# Designing a minibinder for a Streptosporangiaceae lipoprotein

The target is a lipoprotein from Streptosporangiaceae.

Target sequence: MAQPARHTALSAALVLLSLTACSAQTPPQPTAAQAGETLKTHIDQIMRGANASDVKITDPGGKDIPCGEGKSIRTYAATGVNEIGSGDPDSLVLAMRGALDDDSQYLPVEIAVDQGRLRLFNPRLHTHLILESPSKGQMLALGETDCLPTR

Starting binder sequence: MKSEDLNEKELREVLKKLAEALKATKDRDSQNDGKAIEWLLKYATEEELRKIFKVFEGSEILKKVLAQ

Predicted starting complex, target first:
């Protein structure tokens, strides 16, 4: 009983196809929908990580908002409550920032923690965030994408 | 101690120690505060960091950091 070893040659061809895919290319710009899903993931993570209760989705997103030919913006927003400790607005904005993990690579647009606000932008992901505490115990995370391809 | 009693270098050193102490607690909110301060140390101005110090004035954890 002899087994032919001819199937191993097909594996080598697949390896060659992988090598042609290794060209150094800039990643394509995300679609509005892709960036919108990333934005939703980040805001949901913020609310969970900051120990928010009574979380309400105030803007469920999922809609392409036109902003030019073939381009759209996506949005998402949530509110939550955290009165553990003092619940002071500056403390809550810090908690929301800390819950967002550094590997997300957001950059500051405005640092106003003493006013209960932090504005962030991720230029690689094309997502903008506003982290805000308008009053004691209240947390608000607002998100918007850049104007991105709809498709 | 007040933030104005520290020069910028001392302010940043204290905030770094504060961030490490907060991250070492078992409390998630305190751990998040420590992570946020670490991030702010990379991007915030001296003036903004003085405002962050004021958030923790009077706290037990800052008192412990300053007593070291």
């Amino acid at each position: 009983m002899a087994q032919p070893a001819r199937h191993t040659a097909l594996s080598a061809a697949l390896v060659l196809l992988s090598l042609t895919a290794c060209s150094a290319q800039t990643p394509p710009q995300p679609t509005a929908a892709q960036a919108g899903e990333t934005l939703k993931t980040h805001i949901d993570q913020i609310m969970r990580g900051a120990n928010a209760s009574d979380v309400k989705i105030t803007d469920p997103g999922g809609k392409d908002i036109p902003c030019g030919e073939g381009k759209s913006i996506r949005t998402y927003a949530a509110t939550g409550v955290n009165e553990i400790g003092s619940g002071d607005p500056d403390s809550l904005v810090l908690a929301m920032r800390g819950a967002l993990d550094d590997d997300s690579q957001y950059l500051p647009v405005e640092i106003a923690v003493d006013q209960g606000r932090l504005r962030l932008f991720n230029p690689r992901l094309h997502t903008h965030l506003i982290l805000e505490s308008p009053s004691k115990g209240q947390m608000l995370a607002l998100g918007e994408t850049d104007c991105l391809p709809t498709r | 101690m007040k933030s104005e009693d520290l020069n910028e270098k001392e302010l940043r050193e204290v905030l770094k120690k504060l961030a490490e102490a907060l991250k070492a607690t078992k409390d998630r909110d305190s751990q998040n505060d420590g992570k946020a301060i670490e991030w702010l140390l990379k991007y915030a101005t001296e003036e903004e960091l003085r405002k962050i110090f004021k958030v923790f004035e009077g706290s037990e954890i800052l008192k412990k950091v300053l007593a070291q």

All structures and effects on binding described here come from computation rather than experiment.

## The early turns of binder helix 2

The binder's Asp29 hydrogen-bonds to the target's Asn51 and Asn82. What does the swap D29Q do?

Prediction: The modelled interaction gets stronger, and this variant becomes the incumbent, the design on which further swaps are made. Gln29 hydrogen-bonds to target Asn51. A longer, neutral amide may suit these polar loops because it costs less to draw out of water than a carboxylate.

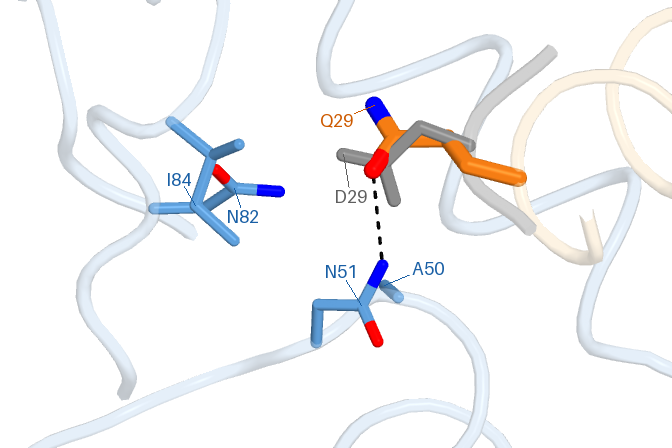
D29Q, with the old side chain in gray, the new one in orange, and target residues including Asn51 and Asn82 in blue. Here and below, any dashes link polar atoms that lie close in one sampled model; some don't hold up in repeat predictions, and the text doesn't count them.

Binder Asn32 hydrogen-bonds to the backbone of target Gly49 and rests against Gly98. How does N32H compare?

Prediction: Modelled binding is about the same, so the incumbent stays. His32 keeps the backbone bond and lies against target Gly49, Gly98 and Ala99. Its ring seems to stand in for the amide without adding anything useful.

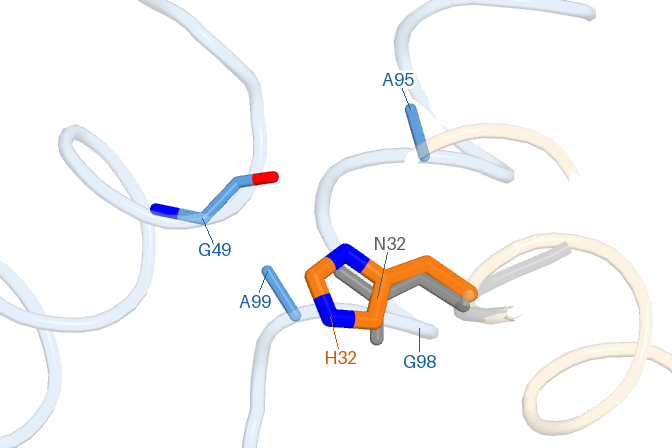
N32H beside target Gly49, Ala95, Gly98 and Ala99.

## Along the length of helix 2

Binder Leu40 touches target Ile111, while binder Tyr43 lies against target Leu107 and Pro108. What happens with L40I and Y43L together?

Prediction: The pair is predicted to diminish binding greatly and is dropped. Both new residues keep the old partners, though binder Trp39 loses touch with target Leu118. Isoleucine's branching or the missing aromatic ring could spoil the fit, but the two effects cannot be separated.

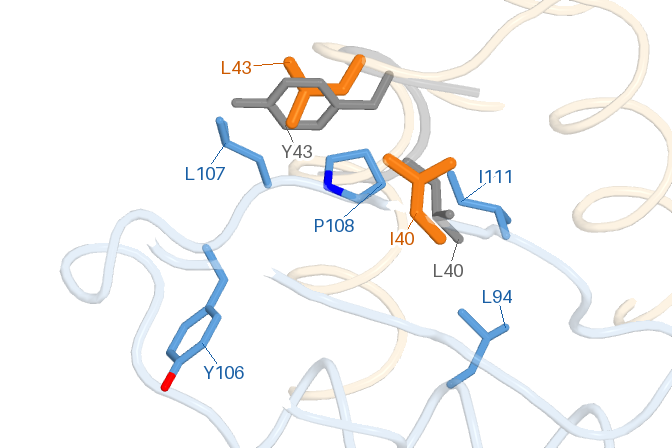
L40I and Y43L with target Leu107, Pro108 and Ile111.

Binder Arg28 only grazes target Arg48. Does reversing its charge with R28D matter?

Prediction: The modelled interaction hardly changes, and Arg28 stays. Asp28 finds no lasting partner on the target. Opposite charges can attract, but this position is probably too peripheral to hold a salt bridge.

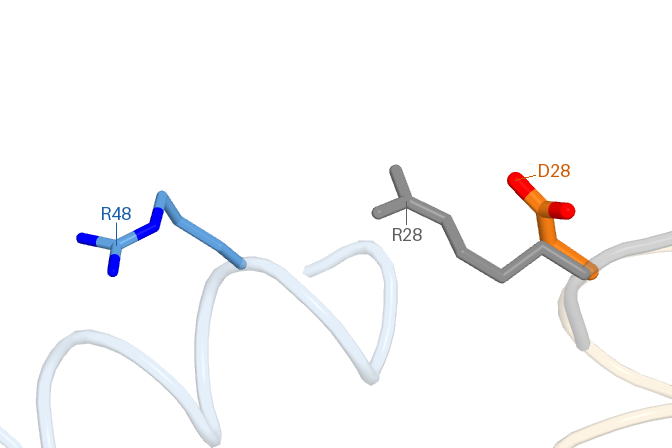
R28D and target Arg48.

Binder Asp33 brushes target Leu94 and Ala95. Binder Trp39 contacts target Arg97, Leu107, Pro108, Leu118 and Leu120, and hydrogen-bonds to the backbone of Tyr106. What follows from D33Q plus W39F?

Prediction: Together they are predicted to boost binding, and both join D29Q in the incumbent. Gln33 hydrogen-bonds to the backbone of target Ser91 and settles against Leu94 and Ala95. Phe39 retains only target Arg97, Pro108 and Leu120. Binder Gln29 and Asn32 gain contact with target Ala95, and in this model Gln29 bonds to target Asn82. A closer fit around Ala95 may outweigh the lost tryptophan contacts, although neither swap is tested alone.

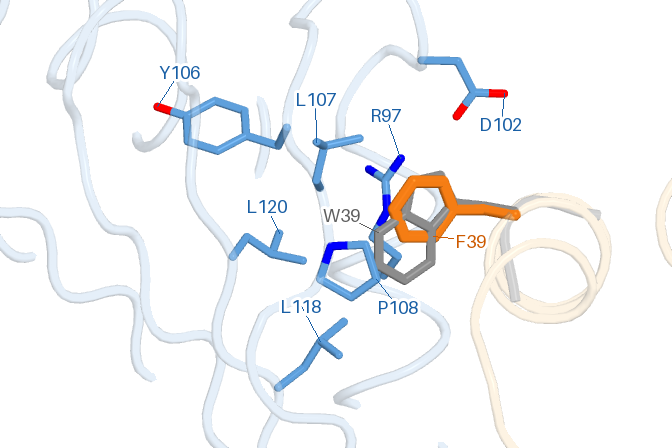
W39F among target Arg97, Tyr106, Pro108, Leu118 and Leu120.

Binder Arg28 now skims target Gly49 and Asn51, and Phe39 meets target Arg97, Pro108 and Leu120. How does R28L with F39L fare?

Prediction: Computed binding holds level, and neither swap is kept. Leu28 remains marginal, and Leu39 touches only target Arg97. Binder Gln29 loses target Asn82 and Ala95, while binder Leu40 picks up target Pro108, perhaps compensating for the missing ring.

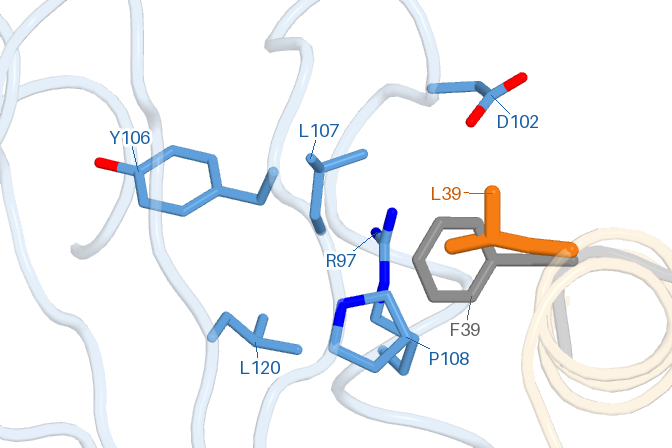
F39L near target Arg97, Pro108 and Leu120.

Binder Leu40 sits against target Ile111. What is the effect of L40K?

Prediction: The modelled interaction gets much weaker, so Leu40 remains. The binder cannot be placed reliably, leaving the lysine's contacts unknown. One plausible cause is the cost of burying a charge against a hydrophobic surface.

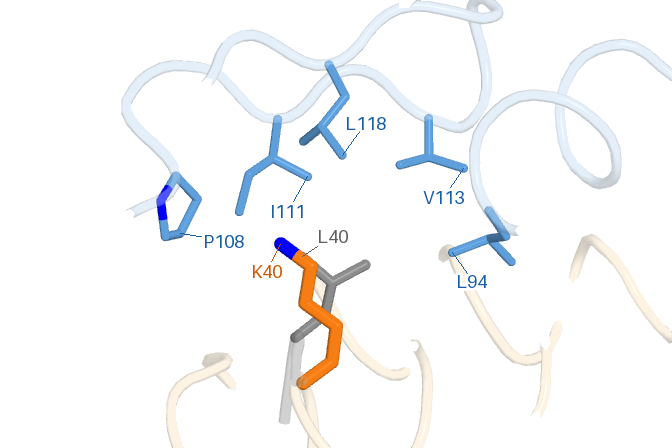
L40K with target Leu94, Pro108, Ile111, Val113 and Leu118.

The ring of binder Phe39 leans on target Arg97, Pro108 and Leu120. What if F39R puts a positive charge there?

Prediction: Little changes in predicted binding, and the incumbent stands. Arg39 lies along target Arg97 and hydrogen-bonds to its backbone and that of Leu100, which may offset the closeness of like charges. Among other shifts, binder Leu40 reaches target Pro108, and binder Glu38 is no longer near the similarly charged target Asp102.

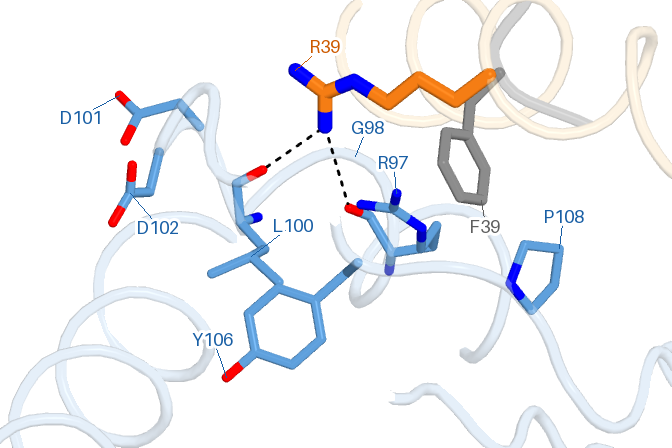
F39R beside target Arg97, Leu100 and Asp102.

## The face formed by helices 2 and 3

Binder Ala36 nestles against target Leu94 and Arg97, while Lys51 on helix 3 forms a salt bridge with target Asp114. What do A36D and K51R do together?

Prediction: They are expected to diminish binding and are set aside. Asp36 keeps the same neighbours, and Arg51 keeps the salt bridge. Contacts shift elsewhere, with binder Ile37 gaining target Leu94 and binder Ile52 losing target Val113. A carboxylate pressed against leucine may be costly, but either swap could be responsible.

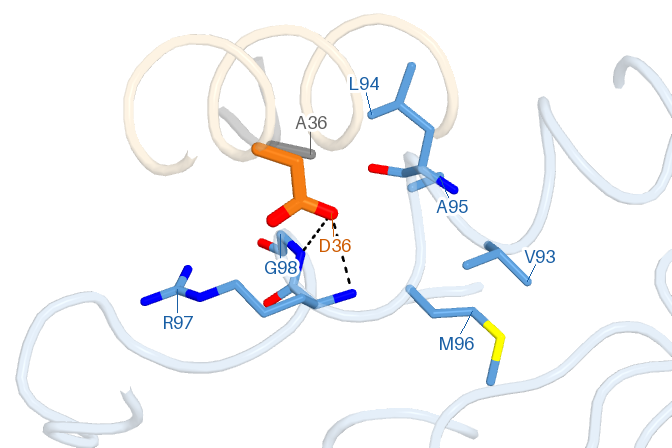
A36D facing target Leu94 and Arg97.

Binder Asn32 bonds to the backbone of target Gly49 and touches Ala95, Gly98 and Ala99, while binder Leu40 meets target Ile111. Where do N32S and L40P lead?

Prediction: To a far weaker modelled interaction, so both are discarded. Ser32 preserves the backbone bond but loses target Ala99, and Pro40 makes no consistent contact. Proline lacks the backbone hydrogen that helices rely on, making it the likelier cause, though this variant does not isolate it.

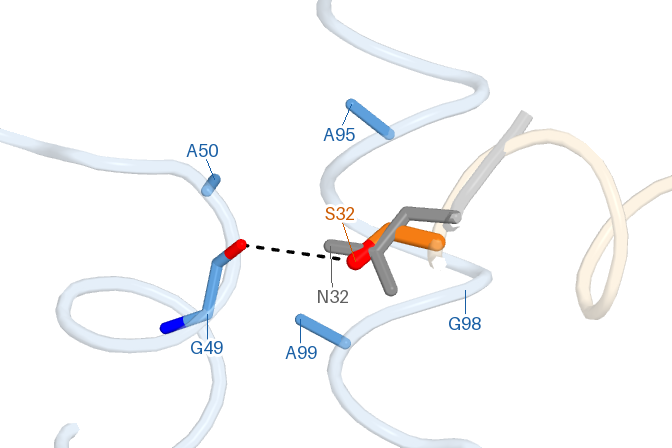
N32S with target Gly49, Ala95, Gly98 and Ala99.

Binder Arg28 makes only glancing contact with target Gly49 and Asn51. What does a neutral amide, R28Q, do here?

Prediction: Modelled binding stays much as it was, as does the incumbent. Gln28 is just as loosely engaged, while binder Gln29 trades target Asn82 and Ala95 for Gly85. That neighbour appears to have several comparable arrangements.

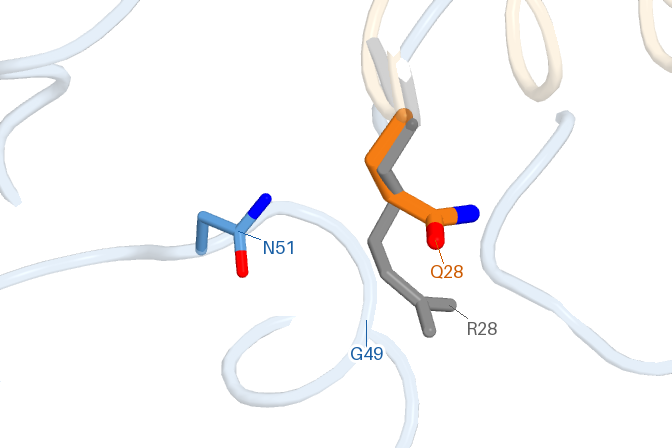
R28Q near target Gly49 and Asn51.

Ala44, in the binder loop between these helices, lightly touches target Ile111. How does A44L turn out?

Prediction: The computed interaction gets weaker, and Ala44 is retained. Leu44 now rests on target Ile111, but binder Leu40 loses that contact. The new side chain seems to displace a better-placed one.

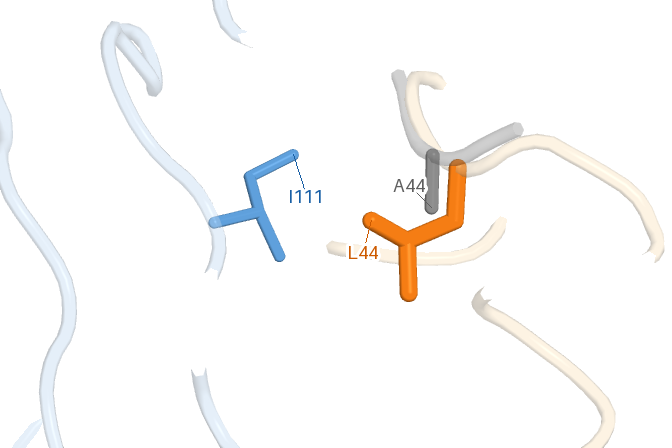
A44L and target Ile111.

Back on helix 2, binder Arg28 lies at the fringe of target Gly49 and Asn51. Does R28K, which preserves the charge, make a difference?

Prediction: No real change in binding is predicted, and the swap is not adopted. Lys28 skims the same residues. With acidic, basic, polar and hydrophobic replacements behaving alike, this position probably contributes little.

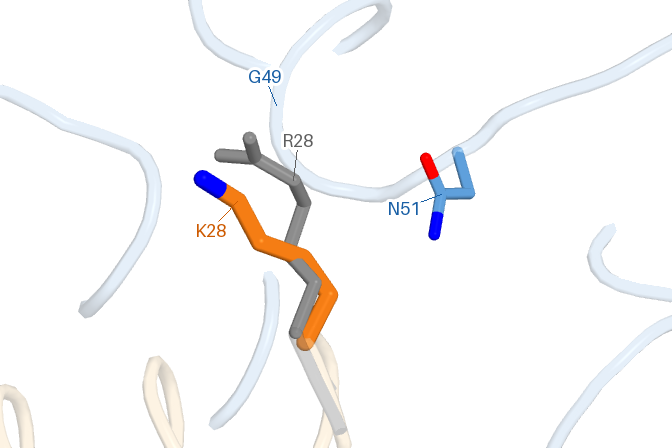
R28K beside target Gly49 and Asn51.

## Around target Arg97 and Pro108

Binder Phe39 contacts target Arg97, Pro108 and Leu120. What comes of introducing a negative charge with F39E?

Prediction: The modelled interaction is about as strong as before, and Phe39 stays. Glu39 only brushes target Arg97, forming no salt bridge. Binder Leu40 again reaches target Pro108, and binder Glu38 is no longer close to target Asp102, which together may balance the loss.

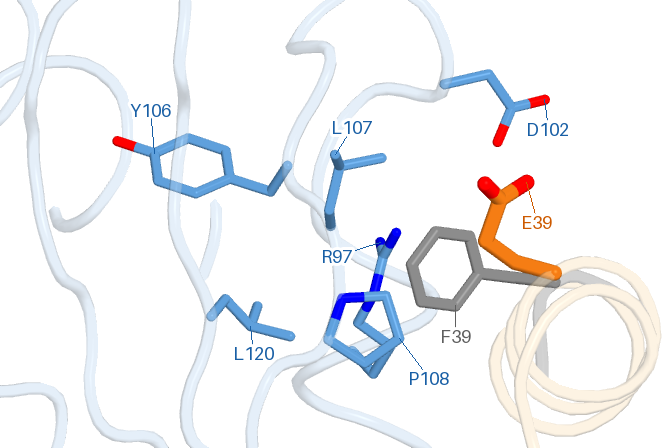
F39E with target Arg97, Asp102 and Pro108.

Binder Phe39 covers that same patch, and Lys51 pairs with target Asp114. How does the design respond to F39T plus K51N?

Prediction: Expected binding is essentially unchanged, so neither is carried forward. Thr39 scarcely reaches target Arg97, and binder Leu40 adds target Pro108. Asn51 still touches target Asp114 without the salt bridge, suggesting that the charge pair is dispensable in this combination.

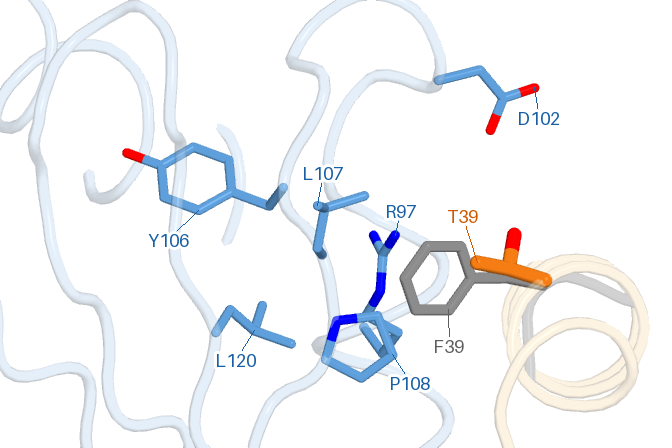
F39T near target Arg97, Pro108 and Leu120.

Glu48, on binder helix 3, lies against target Ile111. What does the large ring of E48W bring?

Prediction: This swap is predicted to diminish binding and is left out. Trp48 spreads over target Pro108, Val109 and Ile111, and binder Leu40 gains Pro108. However, binder Phe39, Ile52 and Val55 lose target Leu120, Val113 and Leu94, respectively. The added bulk may lever the surrounding surfaces apart.

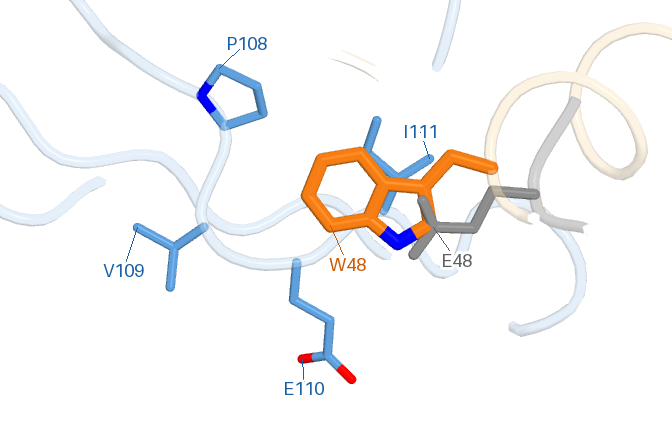
E48W alongside target Pro108, Val109, Glu110 and Ile111.

Binder Phe39 spans target Arg97, Pro108 and Leu120. What happens when F39A trims it to a methyl group?

Prediction: Binding in the model is roughly unaltered, and the incumbent holds. Ala39 hardly meets target Arg97, while binder Leu40 gains target Pro108 and Leu118. Leu40 reaches Pro108 whenever Phe39 is replaced, which may explain the tolerance here.

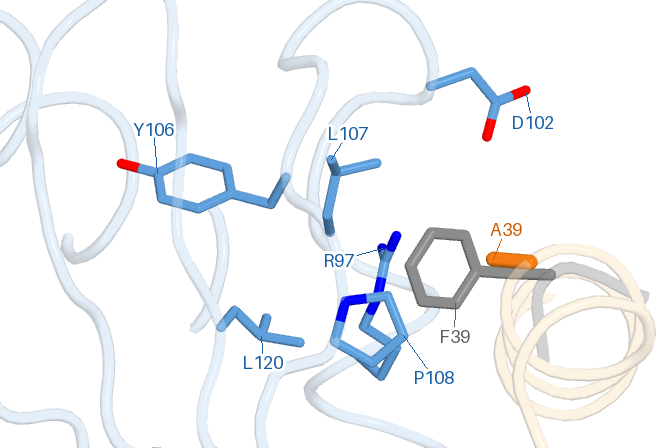
F39A with target Arg97, Pro108 and Leu120.

The methyl group of binder Ala36 sits against target Leu94 and Arg97. What is the result of A36Y?

Prediction: The modelled interaction gets far weaker, and the swap is rejected. Tyr36 touches the same residues, but binder Phe39 loses target Arg97 and binder Gln29 loses its bond to target Asn82. The space probably suits a small, nonpolar side chain, which also fits the variant containing A36D.

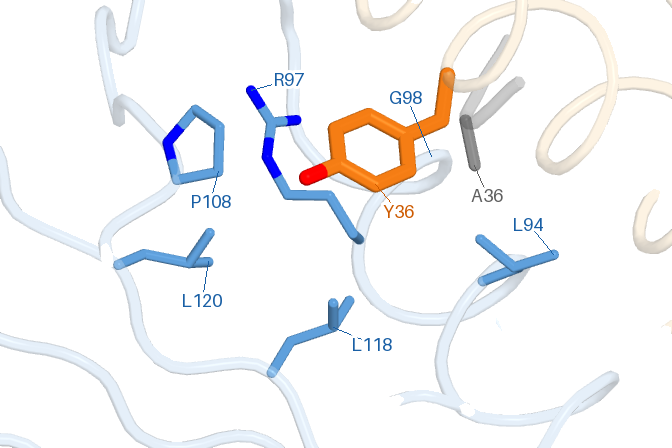
A36Y among target Leu94, Arg97, Leu118 and Leu120.

## The whole interface

The best design carries D29Q, D33Q and W39F. It is predicted to bind far more strongly than the starting design, and its interface is modelled with confidence.

Final binder sequence: MKSEDLNEKELREVLKKLAEALKATKDRQSQNQGKAIEFLLKYATEEELRKIFKVFEGSEILKKVLAQ

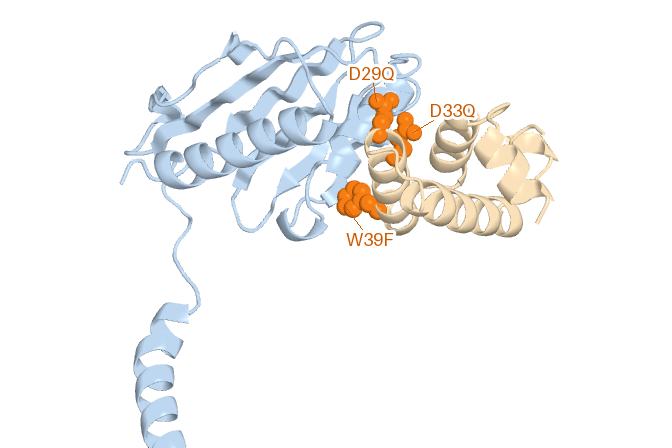
The final complex, with the target in pale blue, the binder in pale orange, and the side chains from D29Q, D33Q and W39F as orange spheres.

The predictions favor neutral polar side chains early in binder helix 2: Gln29 near target Asn51 and Asn82, Asn32 at the backbone of target Gly49, and Gln33 at the backbone of target Ser91. Of the retained swaps, only D29Q shows its benefit alone.

Farther along, they favor a small Ala36 against target Leu94 and Arg97, and a hydrophobic Leu40 with clear access to target Ile111. Binder Tyr43 covers target Leu107 and Pro108, though its own importance is unresolved. On helix 3, Ile52 meets target Val113, while Val55 and Phe56 meet target Leu94; none of these is tested by a swap. Binder positions 28 and 39 accept varied chemistry, and position 51 may not need its charge.

The models argue against bulk at binder positions 36, 44 and 48 and against lysine at 40. Less certainly, they also disfavor proline at 40 and aspartate at 36. On this target, a new contact seems to be a poor trade when it disturbs the hydrophobic packing already in place.